# Mutating a minibinder against a viral SF3 helicase domain

The starting design is a helical minibinder of 72 residues. It lies against the SF3 helicase domain of the genome polyprotein of San Miguel sea lion virus serotype 1. Every structure and every effect on binding described here comes from computation, not from experiment.

Target sequence: DNVISCCTRRKAIATKRTAPVAVILTGPPGCGKTTAAFALAKRLSQQKPSIISLDVDHHDTYTGNEVCIIDEFDSSDKVDYANFVVNMVNTNPMVLNCDLVENKGKTFRSKYVIMKSNSETPVKPTSRRAGAFYRRVMIVDVKNTAVENWKRENPGK

Starting binder: PSLREEVLMKLKEIQRIVDAPEMPSADLLASAEIWVEMLLEMVEYMDEDPELMQKIADTKMSVIRLLQDLDN

Predicted starting complex, target first:
Amino acid sequence: DNVISCCTRRKAIATKRTAPVAVILTGPPGCGKTTAAFALAKRLSQQKPSIISLDVDHHDTYTGNEVCIIDEFDSSDKVDYANFVVNMVNTNPMVLNCDLVENKGKTFRSKYVIMKSNSETPVKPTSRRAGAFYRRVMIVDVKNTAVENWKRENPGK
Amino acid sequence: PSLREEVLMKLKEIQRIVDAPEMPSADLLASAEIWVEMLLEMVEYMDEDPELMQKIADTKMSVIRLLQDLDN
Repeated sequence: DNVISCCTRRKAIATKRTAPVAVILTGPPGCGKTTAAFALAKRLSQQKPSIISLDVDHHDTYTGNEVCIIDEFDSSDKVDYANFVVNMVNTNPMVLNCDLVENKGKTFRSKYVIMKSNSETPVKPTSRRAGAFYRRVMIVDVKNTAVENWKRENPGK
Repeated sequence: PSLREEVLMKLKEIQRIVDAPEMPSADLLASAEIWVEMLLEMVEYMDEDPELMQKIADTKMSVIRLLQDLDN
């Protein structure tokens, strides 16, 4: 059975993958980015979204589900999120750093990535990686979306 | 730029892949298929623009047909 064999081959060795689609939801704190991220994730997949926080060194909790939500980009200077995104939105295997032995070798497998940022320019335009980064993502301002229109139509909610 | 503008720009990129004189690679078509799925859900959730949704759906069908042709 070719489908089962293909899946087993992927688990046995890291192979090429389809590059995920990545969207960055922007807007000030409290504008509805998290609500929009989870609502969109629910529309894209019946699986619970996997969460990655770039602030942590280990991603043992990453589930590999179809949708991955990544926490906000505007936190630490220690995090090279341009490099992370460039490696993530790619066809080459991406091995995630994990702490537990049973999780060593875990790879990024999600199809859809939803990122949240307080800034419309989460990577400085003068950065060496800026071009590669911005080519890989679609940036969407939550304040100018259907979520904003829904709030207008349903005041108090 | 607005959501509509961003979506139309991405659709134009995908349409160039679909309209290319040479058959696109399986990787490009697989990526295009994932993009049209994301765009459709975003527009439906965020903007409910039926004309734009129809453009995305039409582009999706073009991508699917090329993927089917690759399987032949």

The binder's helix 2 supplies most of the interface. Its Ile34, Trp35, Met38, Leu39 and Met42 cover a hydrophobic target surface that includes Val21, Val23, Leu40, Leu44, Tyr112 and Met138, while its Glu41 and Glu44 form salt bridges with target Arg43. From helix 1, Leu3 rests on target Val140, and Glu6 and Lys10 on target Met138.

## Ser31Leu/Glu37Tyr/Asp47Met

On helix 2, Ser31 grazes target Thr18, Ala19 and Val21, Glu37 lies against target Tyr112, and Asp47 has no lasting contact. This candidate is a poorer predicted binder than the start, which remains the running best.

Tyr37 reaches target Val3, Ile4 and Leu44 as well as Tyr112, but Leu31 stays loosely placed and Met47 finds no partner. Contacts also shift elsewhere, with binder Met42 leaving target Val23, so accommodating the ring may disturb other packing.

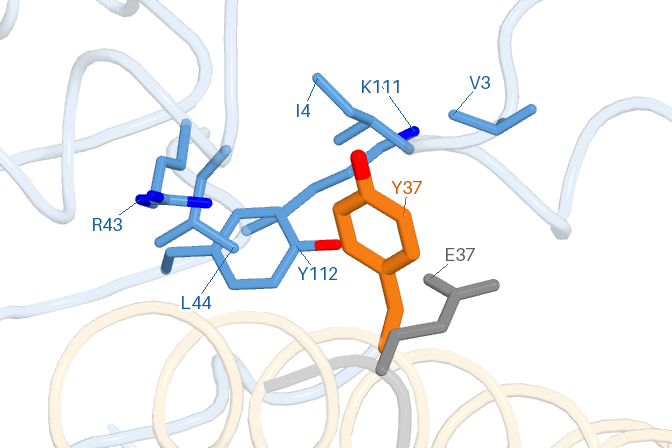
Glu37Tyr near target Val3, Ile4, Leu44 and Tyr112, with the old side chain gray, the new one orange and target residues blue. Each close-up shows one of several predicted models, with close polar atoms joined by dashes; only those that persist from model to model count as bonds in the text.

## Ile34Gly/Glu41Ala/Met46Asp

Binder Ile34 sits among target Thr18, Val21, Lys111 and Tyr112, and Glu41 meets target Arg43 and Leu44. Met46 touches target Val140 and Thr145 and shares a backbone hydrogen bond with Ala146. The mutations are predicted to boost binding, and the candidate becomes the running best.

Gly34 only skims the target, Ala41 keeps its packing without the salt bridge, and Asp46 disengages. These losses do not explain the gain. However, binder Trp35 now reaches target Val23, so smaller side chains may let the helix settle more comfortably.

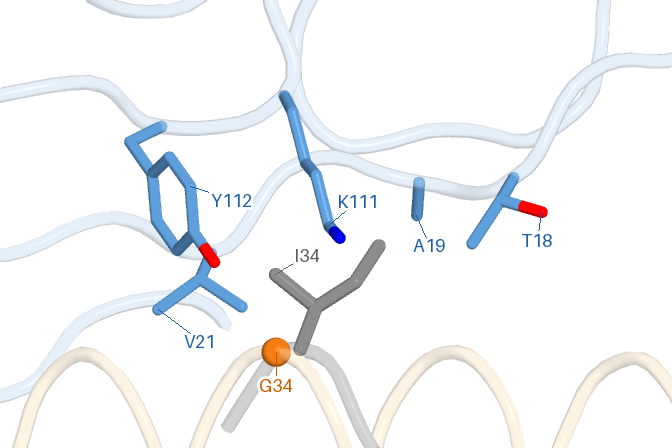
Ile34Gly beside target Thr18, Val21, Lys111 and Tyr112.

## Glu6Lys

Glu6, on helix 1, leans on target Met138. Reversing its charge gives a slightly better predicted binder, and the mutation is carried forward.

Lys6 keeps that contact, packs against target Ile139 and hydrogen-bonds to its backbone. The likely advantage is that lysine can donate a hydrogen bond to a carbonyl of this strand, which glutamate cannot.

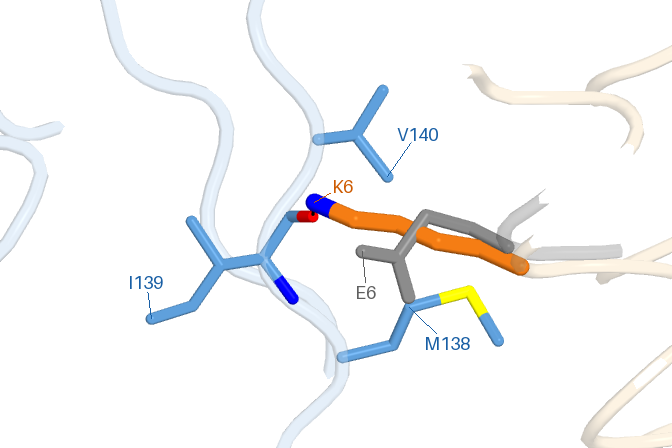
Glu6Lys alongside target Met138, Ile139 and Val140.

## Asp47Glu

At the end of helix 2, Asp47 brushes target Arg152. Lengthening it is predicted to diminish binding slightly, so aspartate stays.

Glu47 just reaches target Arg43, while binder Asp46 and Glu48 pair with target Arg152. Those new salt bridges may not repay the losses: binder Glu44 gives up its bridge to target Arg43, and Lys6 its packing against target Ile139.

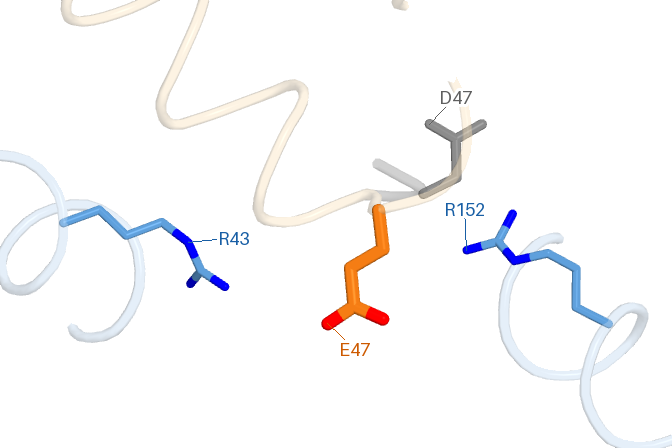
Asp47Glu with target Arg43 and Arg152.

## Asp27Asn

Asp27, early in helix 2, forms a salt bridge with target Lys16. Its neutral counterpart leaves predicted binding about the same and is not adopted here.

Asn27 hydrogen-bonds to target Thr18 instead, apparently trading one polar interaction for another of similar worth.

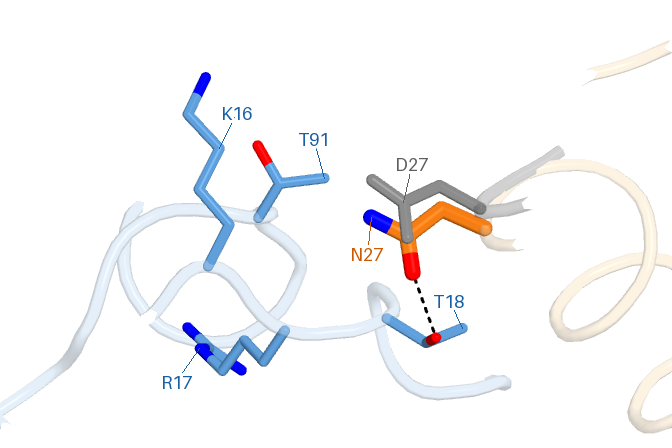
Asp27Asn near target Lys16, Arg17 and Thr18.

## Gly34Ala/Glu37Asp/Asp47Glu/Thr59Ile

Binder Gly34 skims target Val21, Lys111 and Tyr112, Glu37 rests on that tyrosine, and Asp47 brushes target Arg152. Thr59, on helix 3, has no stable partner. Predicted binding hardly moves, and the running best stands.

Ala34 packs against target Lys111 and Tyr112, and Glu47 bridges to target Arg152, but the shorter Asp37 loosens its contact and Ile59 stays uninvolved. Gains and losses may cancel.

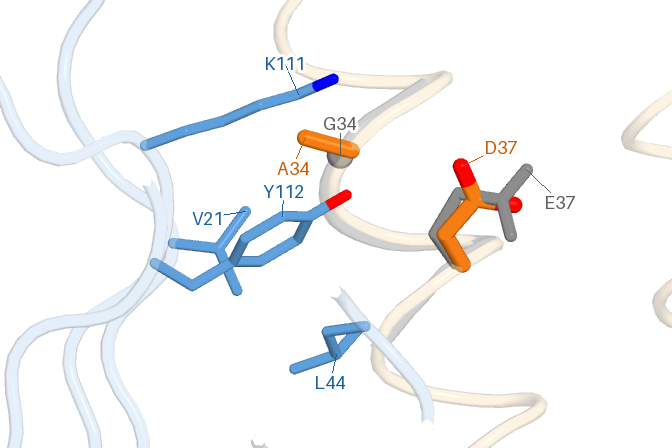
Gly34Ala/Glu37Asp facing target Val21, Leu44, Lys111 and Tyr112.

## Leu3Arg/Gly34Met/Glu37Met/Leu39Ser

Binder Leu3 and Leu39 cover target Val140 and Met138 respectively, while Gly34 and Glu37 face target Tyr112. The result is a poorer predicted binder, which is set aside.

Arg3 and Met37 keep the old partners, and Met34 packs broadly, from target Thr18 to Tyr112. Ser39, however, loses target Met138, and binder Trp35 leaves target Val23. Lost hydrophobic cover or crowding at position 34 could be responsible, though neither is tested alone.

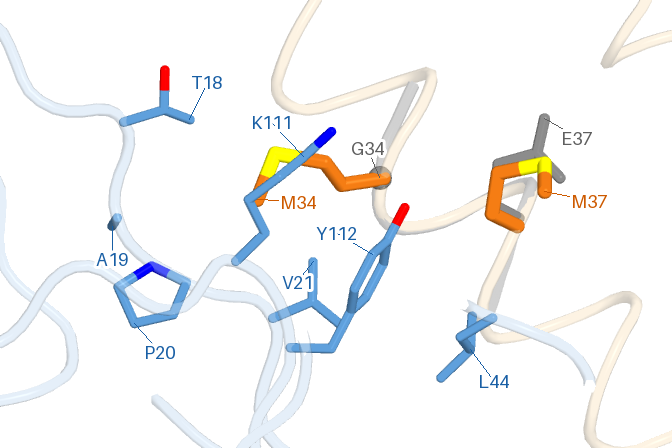
Gly34Met/Glu37Met among target Thr18, Pro20, Val21, Lys111 and Tyr112.

## Asp27Asn/Ala30Glu/Ser31Asn/Glu48Gly

Binder Asp27, Ala30 and Ser31 face the target stretch from Lys16 to Val21: the first pairs with Lys16, the second touches Thr18, and the third makes only glancing contact. Glu48, in a binder loop, is unengaged. Together the mutations are predicted to boost binding, giving a new running best.

Asn27 and Glu30 both hydrogen-bond to target Thr18, Asn31 bonds to the backbone of target Ala19, and Gly48 stays free. Polar side chains probably suit this loop's exposed hydroxyl and backbone groups. Since Asp27Asn alone is neutral, the gain seems to need at least one of its companions.

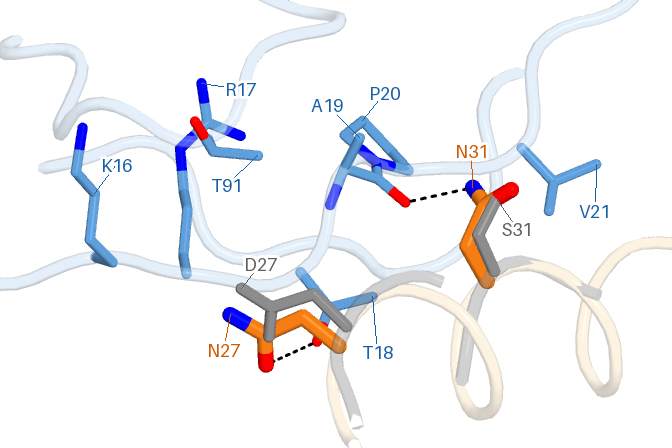
Ser31Asn and Asp27Asn along target Lys16, Thr18 and Ala19.

## Lys6Asn/Val18Ile/Asp46Gln

Binder Lys6 engages target Met138 and Ile139, Val18 on helix 1 has no regular contact, and Asp46 grazes target Thr145. This candidate is about level with the running best in predicted binding and is not kept.

Asn6 preserves the backbone hydrogen bond, suggesting that an amide can also serve as donor, and Ile18 remains uninvolved. Gln46 adds hydrogen bonds to target Thr145 and Glu148, without net benefit.

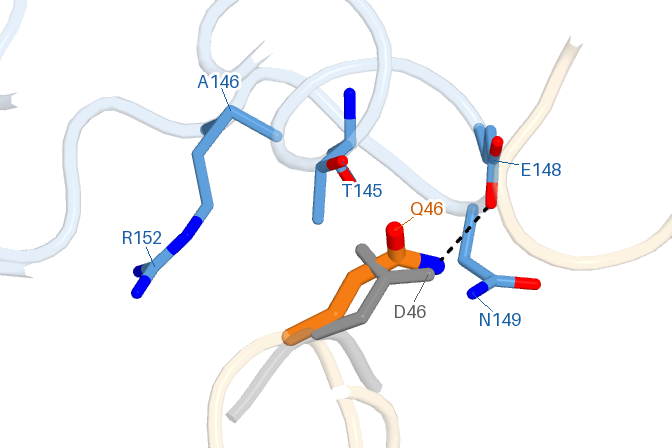
Asp46Gln near target Thr145, Ala146 and Glu148.

## Lys12Ala/Glu37Met/Leu40Ala/Asp69Ala

Binder Glu37 now forms a salt bridge with target Arg43, which binder Leu40 lightly touches. Lys12 on helix 1 and Asp69 on helix 3 lack steady partners. Predicted binding is essentially unchanged, so the running best holds.

Met37 packs against target Tyr112, the Ala69 backbone hydrogen-bonds to target Arg9, and the other new alanines are free. Position 37 appears to accept either charge pairing or modest packing.

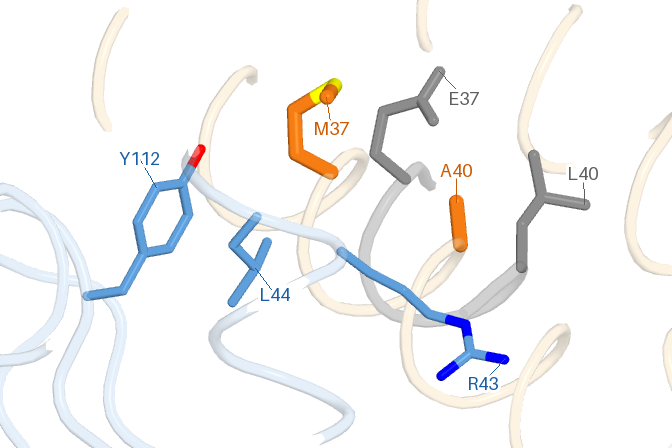
Glu37Met/Leu40Ala with target Arg43, Leu44 and Tyr112.

## Asn27Trp

Binder Asn27 touches and hydrogen-bonds to target Thr18. Tryptophan makes little difference to predicted binding, and asparagine is retained.

Trp27 lies against target Lys16, and that packing may compensate for the missing hydrogen bond.

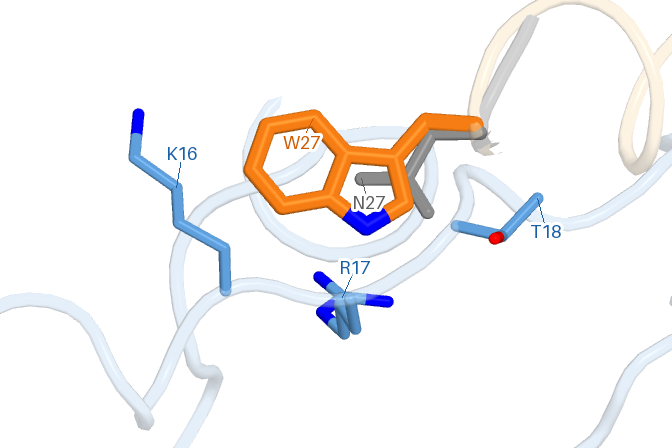
Asn27Trp beside target Lys16, Arg17 and Thr18.

## Gly34Ala/Glu37Asp/Tyr45Phe/Ala57Val

Binder Gly34 sits loosely by target Lys111 and Tyr112, Glu37 pairs with target Arg43, and Tyr45 covers Ala36 and Ala39 of a target helix. Ala57, on helix 3, is unengaged. The candidate is neither a better nor a poorer predicted binder and is dropped.

Phe45 adds target Val147 and Trp150, and Ala34 packs more closely, but Asp37 loses the salt bridge and Val57 gains nothing. The ring at position 45 probably matters more than its hydroxyl.

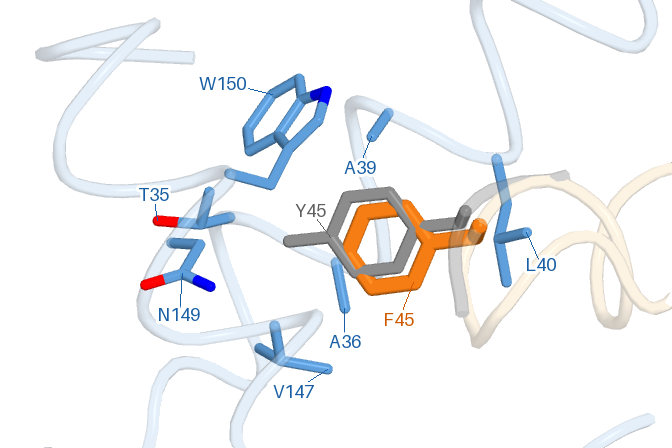
Tyr45Phe among target Ala36, Ala39, Val147 and Trp150.

## Asn31Leu

Binder Asn31 hydrogen-bonds to the backbone of target Ala19. With leucine, predicted binding stays much the same, and the running best is unchanged.

Leu31 only grazes target Thr18 through Val21, so this hydrogen bond seems dispensable on its own.

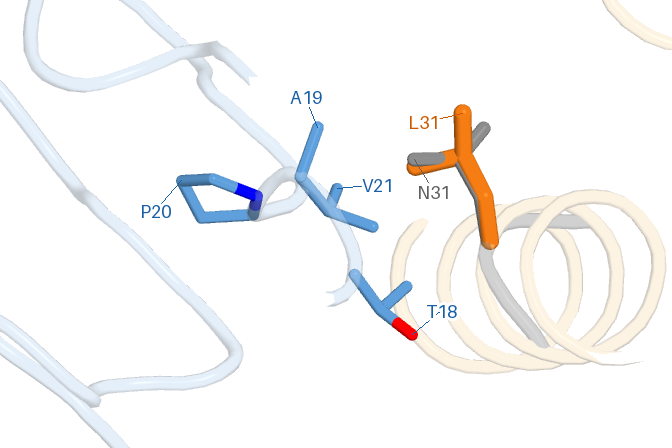
Asn31Leu next to target Thr18, Ala19, Pro20 and Val21.

## Val63Leu

Val63, on helix 3, makes no persistent target contact. The mutation has no appreciable effect on predicted binding and is left out.

Leu63 also stays off the interface, which probably accounts for the result.

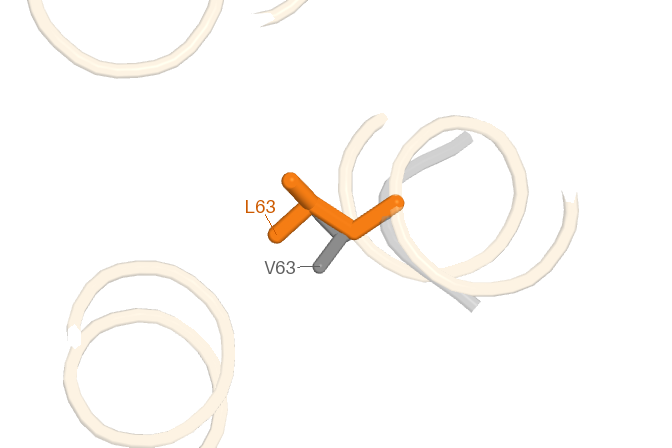
Val63Leu, with no target residue near enough to be drawn.

## Asn27Ser/Glu30Asn/Asn31Met

These binder residues hydrogen-bond to target Thr18 and Ala19. Replacing them together is predicted to diminish binding, so all three stay.

Ser27 and Met31 make only faint contact, and Asn30 touches target Thr18 without a hydrogen bond. Single replacements at 27 and 31 are tolerated, so the cost may come from losing the whole polar cluster, or from losing Glu30, which is never changed alone.

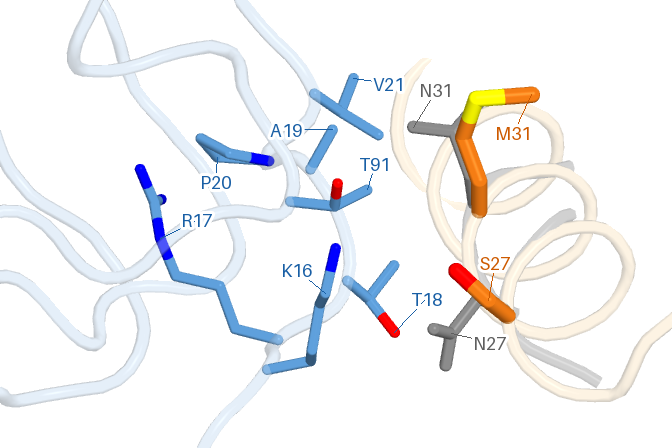
Asn31Met and Asn27Ser near target Arg17, Thr18, Ala19 and Val21.

## The best design

The best candidate overall carries Glu6Lys/Asp27Asn/Ala30Glu/Ser31Asn/Ile34Gly/Glu41Ala/Met46Asp/Glu48Gly. It is a far better predicted binder than the start, and its interface is modelled with confidence.

Final binder: PSLREKVLMKLKEIQRIVDAPEMPSANLLENAEGWVEMLLAMVEYDDGDPELMQKIADTKMSVIRLLQDLDN

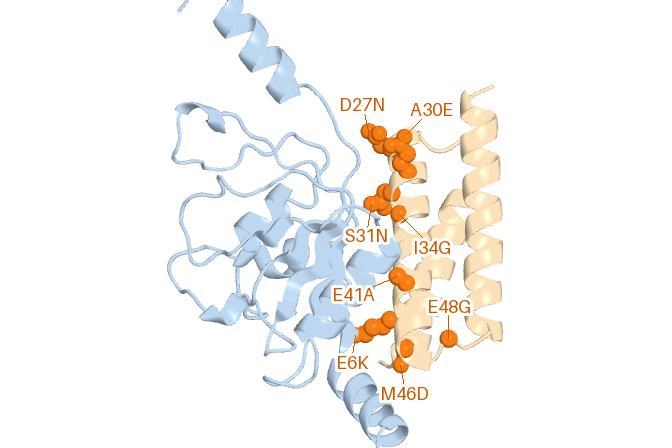
The final complex, with the target pale blue, the binder pale orange and side chains that differ from the start as orange spheres.

## What this target wants from a binder

The predictions favor a hydrophobic face on helix 2. Trp35, Met38, Leu39 and Met42 cover the target surface around Val21, Val23 and Met138, and an aromatic ring at 45 lies over target Ala36 and Ala39. Small residues at 34 and 41 appear to suit this face, although their benefit is seen only together with Met46Asp.

Around that core, the models favor polar partners: a hydrogen-bond donor at 6 for the backbone of target Ile139, and hydrogen-bonding side chains at 27, 30 and 31 for target Thr18 and Ala19. The best design also keeps glutamates at 37 and 44 beside target Arg43, with Leu3 and Lys10 resting on target Val140 and Met138.

The predictions argue against stripping the whole polar cluster and, mildly, against Asp47Glu alone. Tyrosine at 37, methionine at 34 and serine at 39 also warrant caution, though each appears only within a combination. Extra contacts are an unreliable guide here, since several candidates add them with no gain in predicted binding.